Client: The target is a TPM domain-containing protein from Spirosomataceae: MFFSEAERNQITEAIRKAELKTSGEIKVHVEEHCPHDEPLIRAQEVFSFLSLDHTAYRNGVLFYISITDRKFAILGDIGIHEKTGPDFWKEEKKIMFDNLHIGHTIDGLCLAIEKAGEALQKYFPYEMKGDVNEISNEISFGKKK

The starting minibinder is: DFRERVLKRIERFEKVINILERLADEAKFKDDEERERIERLIERMIELVKEMAGSEDEEEIRELVKEFRKVAREGIDELAEVKGMPHFFFSFN

Folding the sequences together gives this model.
């Protein structure tokens, strides 16, 4: 188990709070080692594997973490990127960098997720129409060995 | 043993190429120049993998791997600046 039960609950609560602000769907994927030099490449594989592009507004978001390798990526679907720009995730990147550097992985991740919800709210405000959660809030875990 | 490690690395590099090709296909480039820069980087990555596959010289393969990583990083950075792309981020040790 990568995280304690309390830590997992912190992450899922952060996701829940963020998704109350936006119609964007947020997923966290955690694994021990990244199989690629660049974590973005792995995040793209995971994004496809988890079908995160299966949202009505193409506004799925993946937070990817390789714990032992200390690699991180945020990947937003095309619906987000079309409305925003290359600096959209700048604050979340800084939060993760600063906190992973000092071993505060859970706090950094939860804060970054909550900031992502705030940032997405401007472009994808929460809508009660349909009331469908298109992507499970459960944390996705990669293989451990 | 050495040959197996090279073949596994080539397999991983081919996955990188495939992902960048897919991202480039989905991109909404502002002009042909932007698209062509990225396509040239991907073509260079393909050439490097072919050279790795054809080499038996460990030092040559080591340099080709270094070059591939440099070109791949450049391609990722270029794609991350395209407004019509999924957004990208960094790693650190």

Consultant: All structures and binding outcomes here are computed predictions, not laboratory measurements.

Client: What would you expect from K83Q and N93W in the binder?

Consultant: A decline in predicted binding. Binder K83 in helix 3 and loop residue N93 only graze target H81 and R70, respectively. The variant cannot be placed reliably, so the cause is unclear.

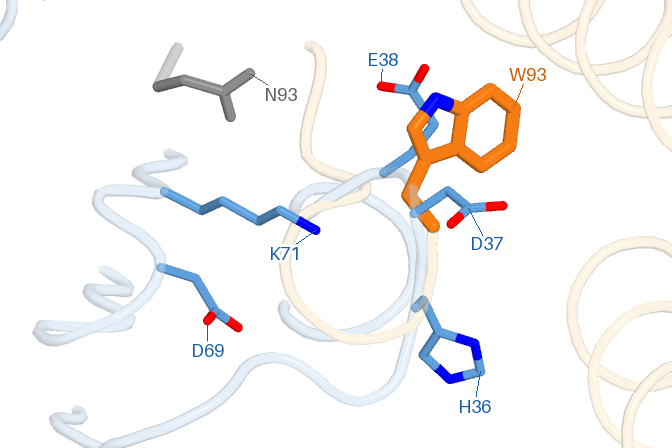
N93W overlaid on the earlier pose near target D37 and K71, with the old side chain gray, the new orange and target residues blue. Only one of the repeated predictions is pictured each time, with dashes for its possible hydrogen bonds; the discussion ignores those that don't recur across predictions.

Client: How do F13S, R73Y, P86R and F89L look?

Consultant: Poor; predicted binding deteriorates. Binder R73 in helix 3 forms a salt bridge with target E38, while P86 and F89 meet target G76 and A73. Losing that charge pair may contribute, though the new pose is uncertain.

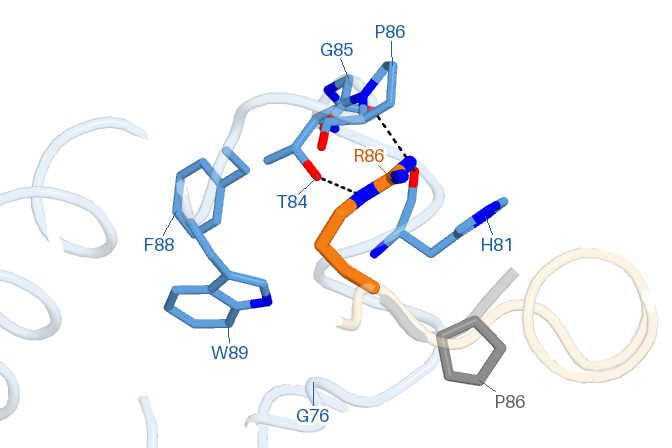
P86R near target G76, H81 and W89.

Client: Does the variant with K15Y, E81K, M85K and F88Y outperform the parent sequence?

Consultant: No, it is predicted to underperform, with no dependable pose. Binder loop residue M85 lies against target H81, where charged lysine may fit less well.

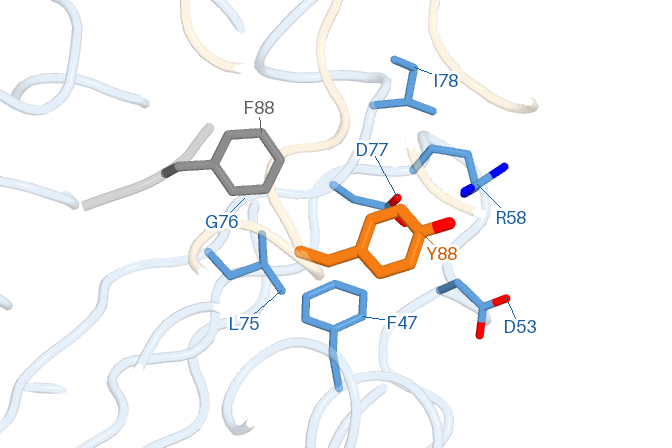
F88Y overlaid on the earlier pose near target F47 and L75.

Client: Are K15L, E81M, F89M and F92L bad news for binding?

Consultant: Yes, by prediction. Binder strand residues F89 and F92 contact target A73 and L100. Their rings may be missed, but the replacements' contacts are unresolved.

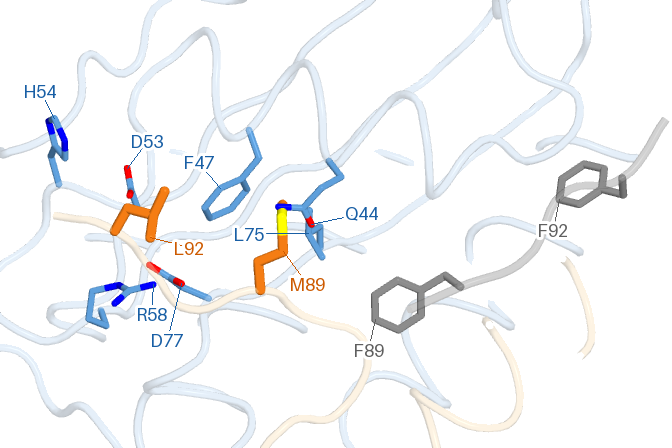
F89M and F92L overlaid on the earlier pose near target F47 and L75.

Client: Is binding better with V82L and M85Q?

Consultant: No, it is modelled as worse. Binder V82 has no stable target contact, which casts suspicion on changing M85 beside target H81, though the variant's placement is uncertain.

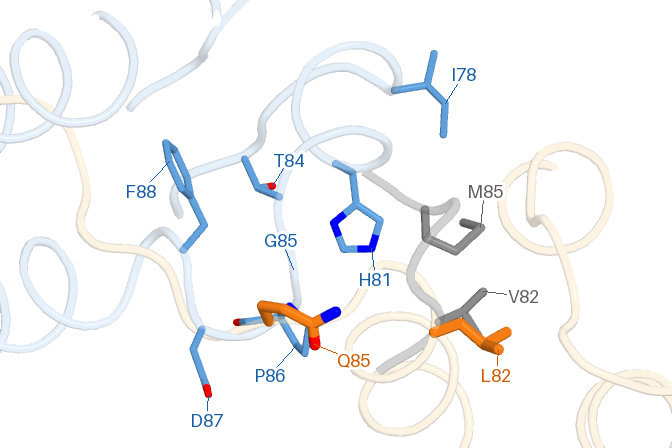
M85Q and V82L overlaid on the earlier pose near target I78 and H81.

Client: What would you anticipate from K15E, V82P, G84L and F88L?

Consultant: A predicted decline, without a reliable pose. These binder positions touch the target lightly at most; proline might disturb helix 3.

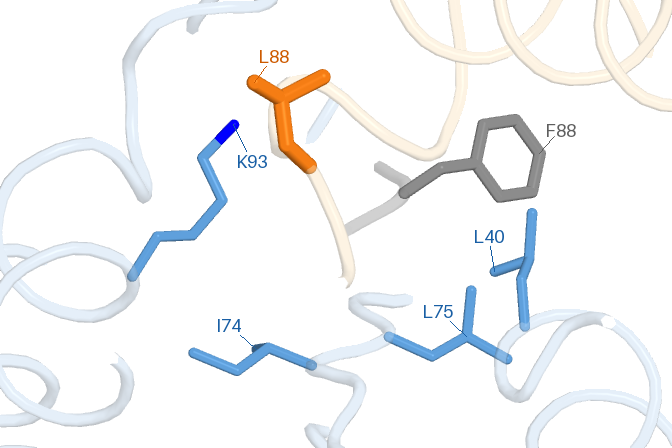
F88L overlaid on the earlier pose near target I74 and K93.

Client: How do E81P and K83E look?

Consultant: Poor; computed binding falls and the pose is unsettled. Neither helix 3 residue has much target contact, so proline may again be straining the binder itself.

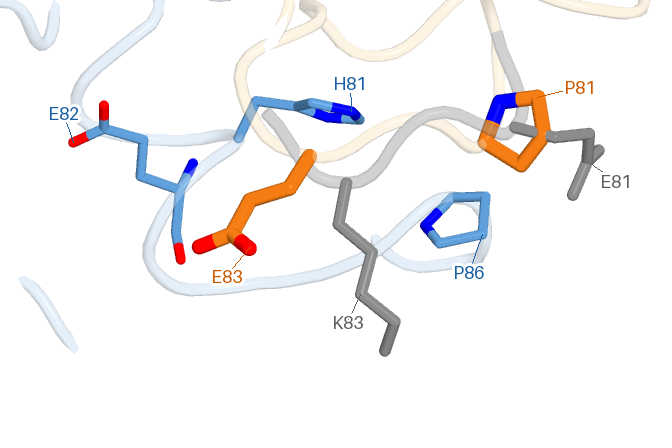
K83E and E81P overlaid on the earlier pose near target H81 and E82.

Client: Does combining D77Q, F88A, S91D and N93Q beat the parent sequence?

Consultant: Yes, predicted binding improves, and this becomes the parent sequence. The pose shifts, and three light contacts give way to closer ones: binder A88 meets target L40, D91 meets target P39 and L40, and Q93 meets target K71. Binder position 77 still lacks steady contact.

This packing may outweigh binder D91 approaching the like-charged target E38, and binder R73 losing its salt bridge. No single substitution can be credited.

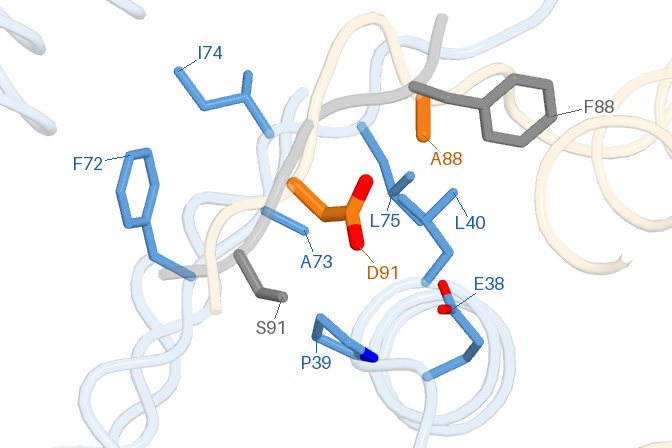
F88A and S91D near target E38, P39 and L40.

Client: Are H87K and Q93E bad news?

Consultant: Yes, predicted binding is far worse, with no trustworthy pose. Binder strand residue H87 hydrogen-bonds to target H81 and the G76 backbone, while binder Q93 rests against target K71. Either site could be disrupted.

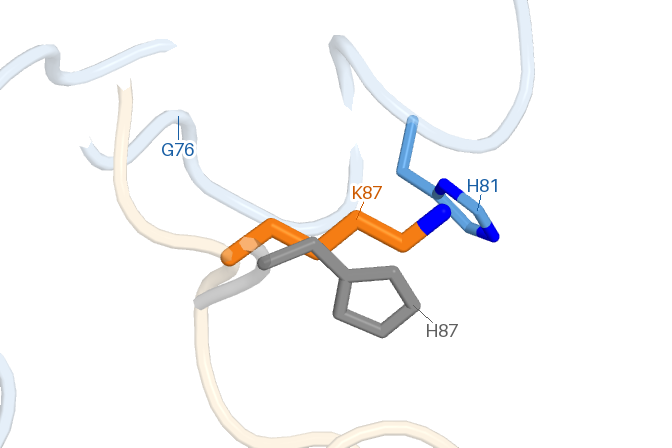
H87K overlaid on the earlier pose near target G76 and H81.

Client: Is binding better with F13W, V16I, I76V and Q93R?

Consultant: No, it is predicted to weaken. Binder F13 and V16 in helix 1 meet target D37 and I41, and binder I76 covers target E38, L40 and I41. Resizing them may spoil the fit, though the new contacts are uncertain.

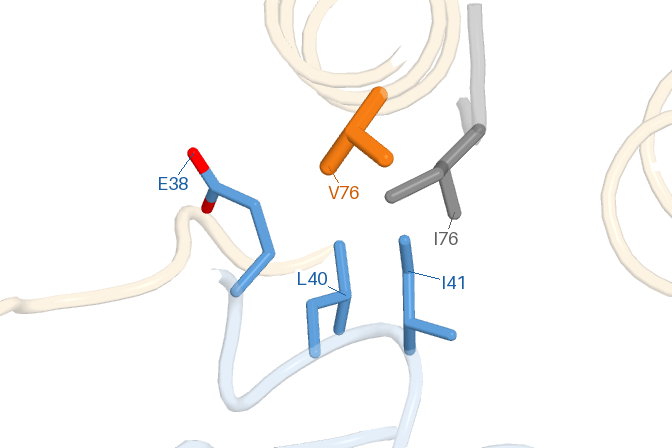
I76V near target E38, L40 and I41.

Client: What would you expect from F13A, L20F, A88L and F92L?

Consultant: A large predicted decline. Binder F13, A88 and F92 lie against target D37, L40 and F97, respectively. Two rings disappear and a small residue grows, but without a credible pose the cause stays open.

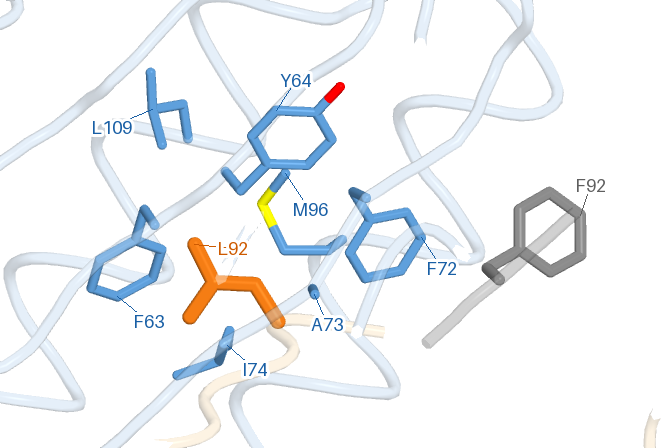
F92L overlaid on the earlier pose near target F72 and M96.

Client: How do V16A and F92W look?

Consultant: Very promising: predicted binding improves greatly, and both substitutions enter the parent sequence. Binder F92 contacts target F97 and bonds to the F72 backbone. In a shifted pose, W92 bonds to the target's R70 backbone and nestles among its R70, K71, F72, L100 and H101. The larger ring plausibly fills this site better.

Binder A16 only skims target H36 and I41, but its helix neighbours I19 and L20 gain packing, so either substitution may contribute.

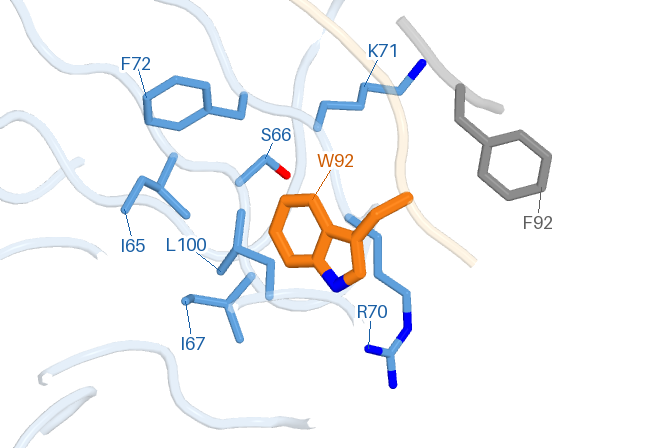
F92W near target R70, F72 and L100, with the old binder overlaid on the new pose.

Client: Does the variant with F13P, L20V, M85I and F90M outperform the parent sequence?

Consultant: No, it is predicted to fall far short. Binder V20 loosens from target I41, I85 loses target F47, and M90 loses target K93. Thinner packing and a proline in helix 1 could both matter.

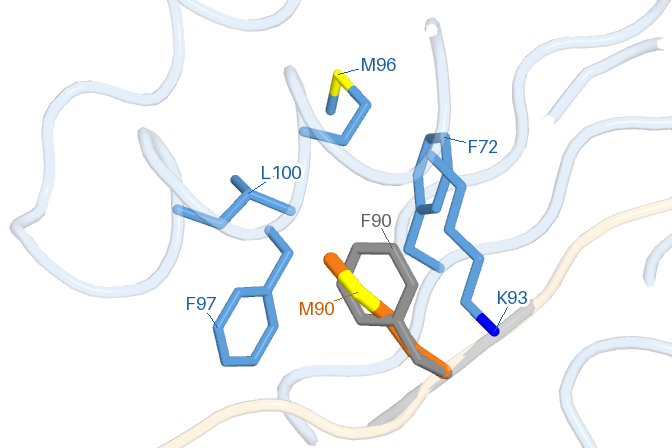
F90M near target F72, K93 and F97.

Client: Are R73K and A80K bad news?

Consultant: Yes, predicted binding drops sharply, leaving no clear pose. In this parent sequence, binder R73 again pairs with target E38, and A80 brushes target L40 and Q44. Lysine keeps the charge at 73, so arginine's geometry or crowding at 80 may matter.

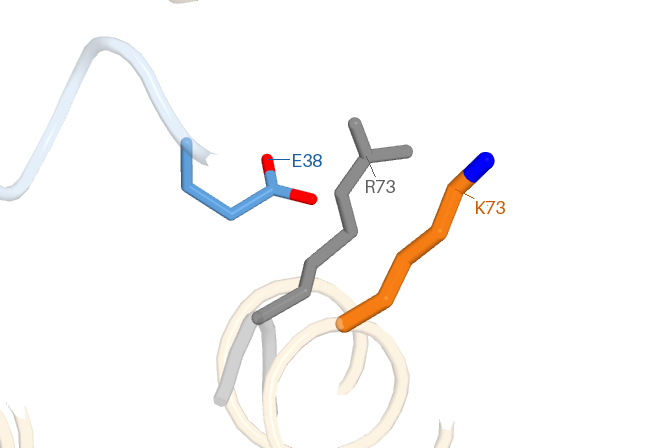
R73K near target E38.

Client: Is binding better with G84Q, H87I, F90I and W92L?

Consultant: No, it is modelled as far worse. The pose shifts, binder I90 loses the backbone bond to target F72, and binder L92 loses the one to target R70, packing only against target F72 and F97. New bonds from binder Q84 and I87 apparently cannot compensate for the missing rings.

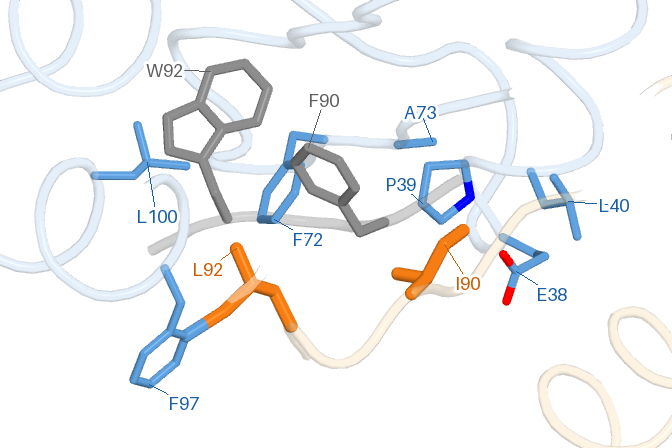
W92L and F90I near target F72 and F97, with the old binder overlaid on the new pose.

Client: What would you anticipate from L23A, A80V, G84E and F89A?

Consultant: Essentially no predicted change, so the parent sequence stays. Binder A23 retains target Q44, and A89 retains target A73 while losing P39 and L40. Closer packing of binder V80 with target L40, and binder E84 with target I78 and H81, may compensate.

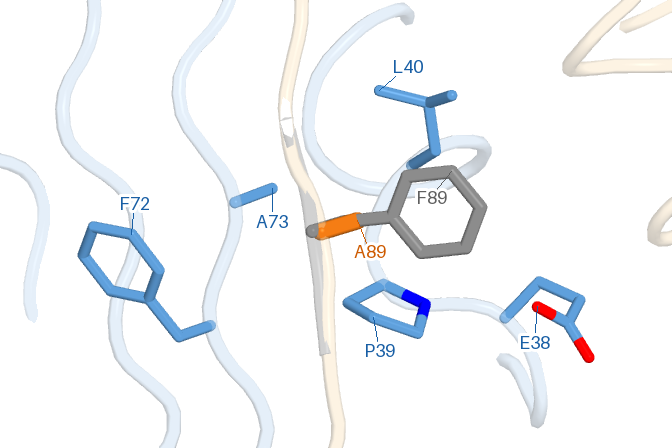
F89A near target P39, L40 and A73.

Client: How do I76M and F90L look?

Consultant: Poor; predicted binding deteriorates. Binder M76 keeps the same partners, but L90 loses target M96 and L100, suggesting that leucine cannot span this hydrophobic surface as phenylalanine does.

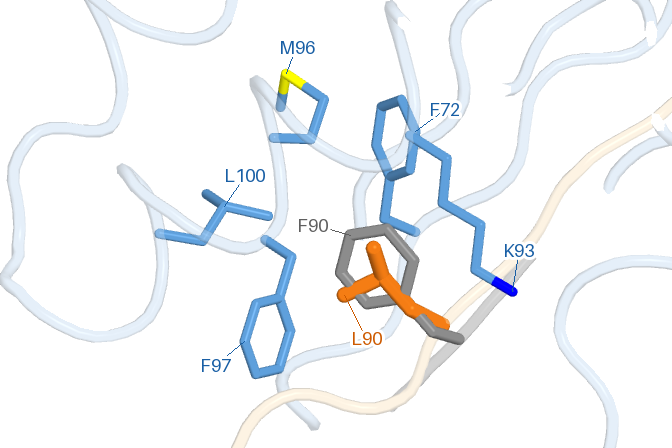
F90L near target F72, M96 and L100.

Client: Does I76M with M85I beat the parent sequence?

Consultant: No, it is predicted to underperform. Binder M85 lies against target F47, L75 and G76, whereas branched I85 misses F47 and only grazes the others. Binder M76 again keeps its contacts, but it appears in this trial and the previous one, so it may share the blame.

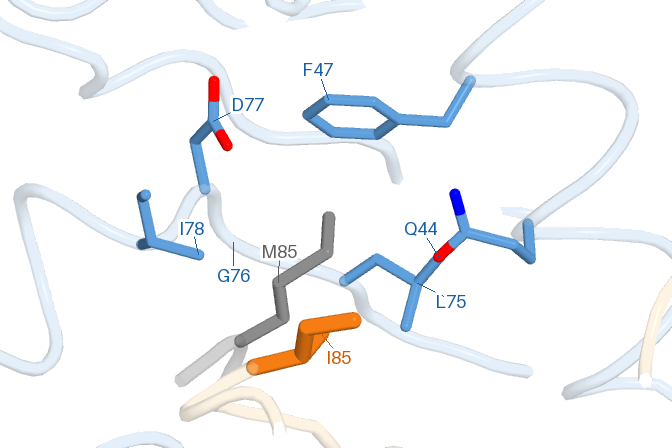
M85I near target F47, L75 and G76.

Client: Are A16S and R69Y bad news?

Consultant: Yes, predicted binding is much weaker. Binder S16 gains a hydrogen bond to target H36, while Y69 in helix 3 replaces a salt bridge to target D37 with a hydrogen bond. The lost charge pair is a plausible cause, though it is not isolated.

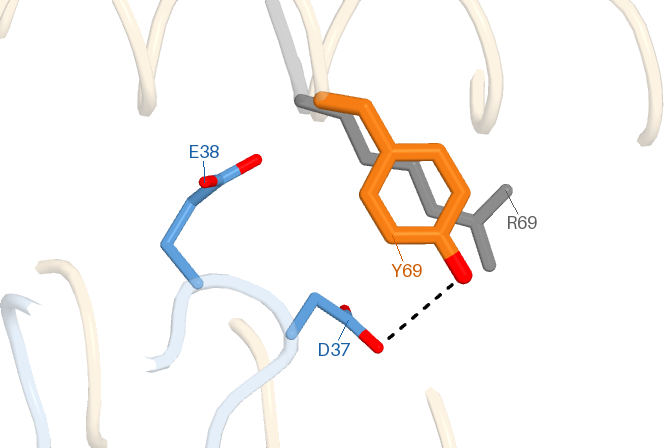
R69Y near target D37 and E38.

Client: Which design is best overall?

Consultant: The one carrying V16A, D77Q, F88A, S91D, F92W and N93Q, with a confidently modelled interface and far better predicted binding than the start: DFRERVLKRIERFEKAINILERLADEAKFKDDEERERIERLIERMIELVKEMAGSEDEEEIRELVKEFRKVAREGIQELAEVKGMPHAFFDWQ

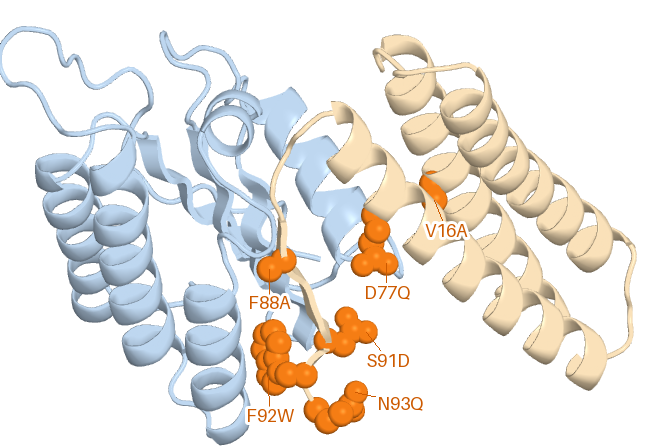
The final complex, with the target pale blue, the binder pale orange and side chains changed from the start as orange spheres.

Client: What does this target want from a binder?

Consultant: The predictions favor a binder strand whose residues 88, 90 and 92 pair with the backbone of target I74, F72 and R70. Large aromatics, binder F90 and W92, cover the surface around target F72 and L100, alongside a small A88 and an acidic D91 that pairs with target K71.

They also favor binder arginines at 9, 69 and 73 facing target D37 and E38, hydrophobic I19, L20 and I76 around target I41, and an unbranched M85 reaching target F47. Binder positions 23 and 89 appear more tolerant.

Avoid shrinking the binder's aromatics at 90 and 92, replacing its R69, R73 or M85, or putting proline in its helices. Because every trial combines substitutions, each of these preferences is an inference.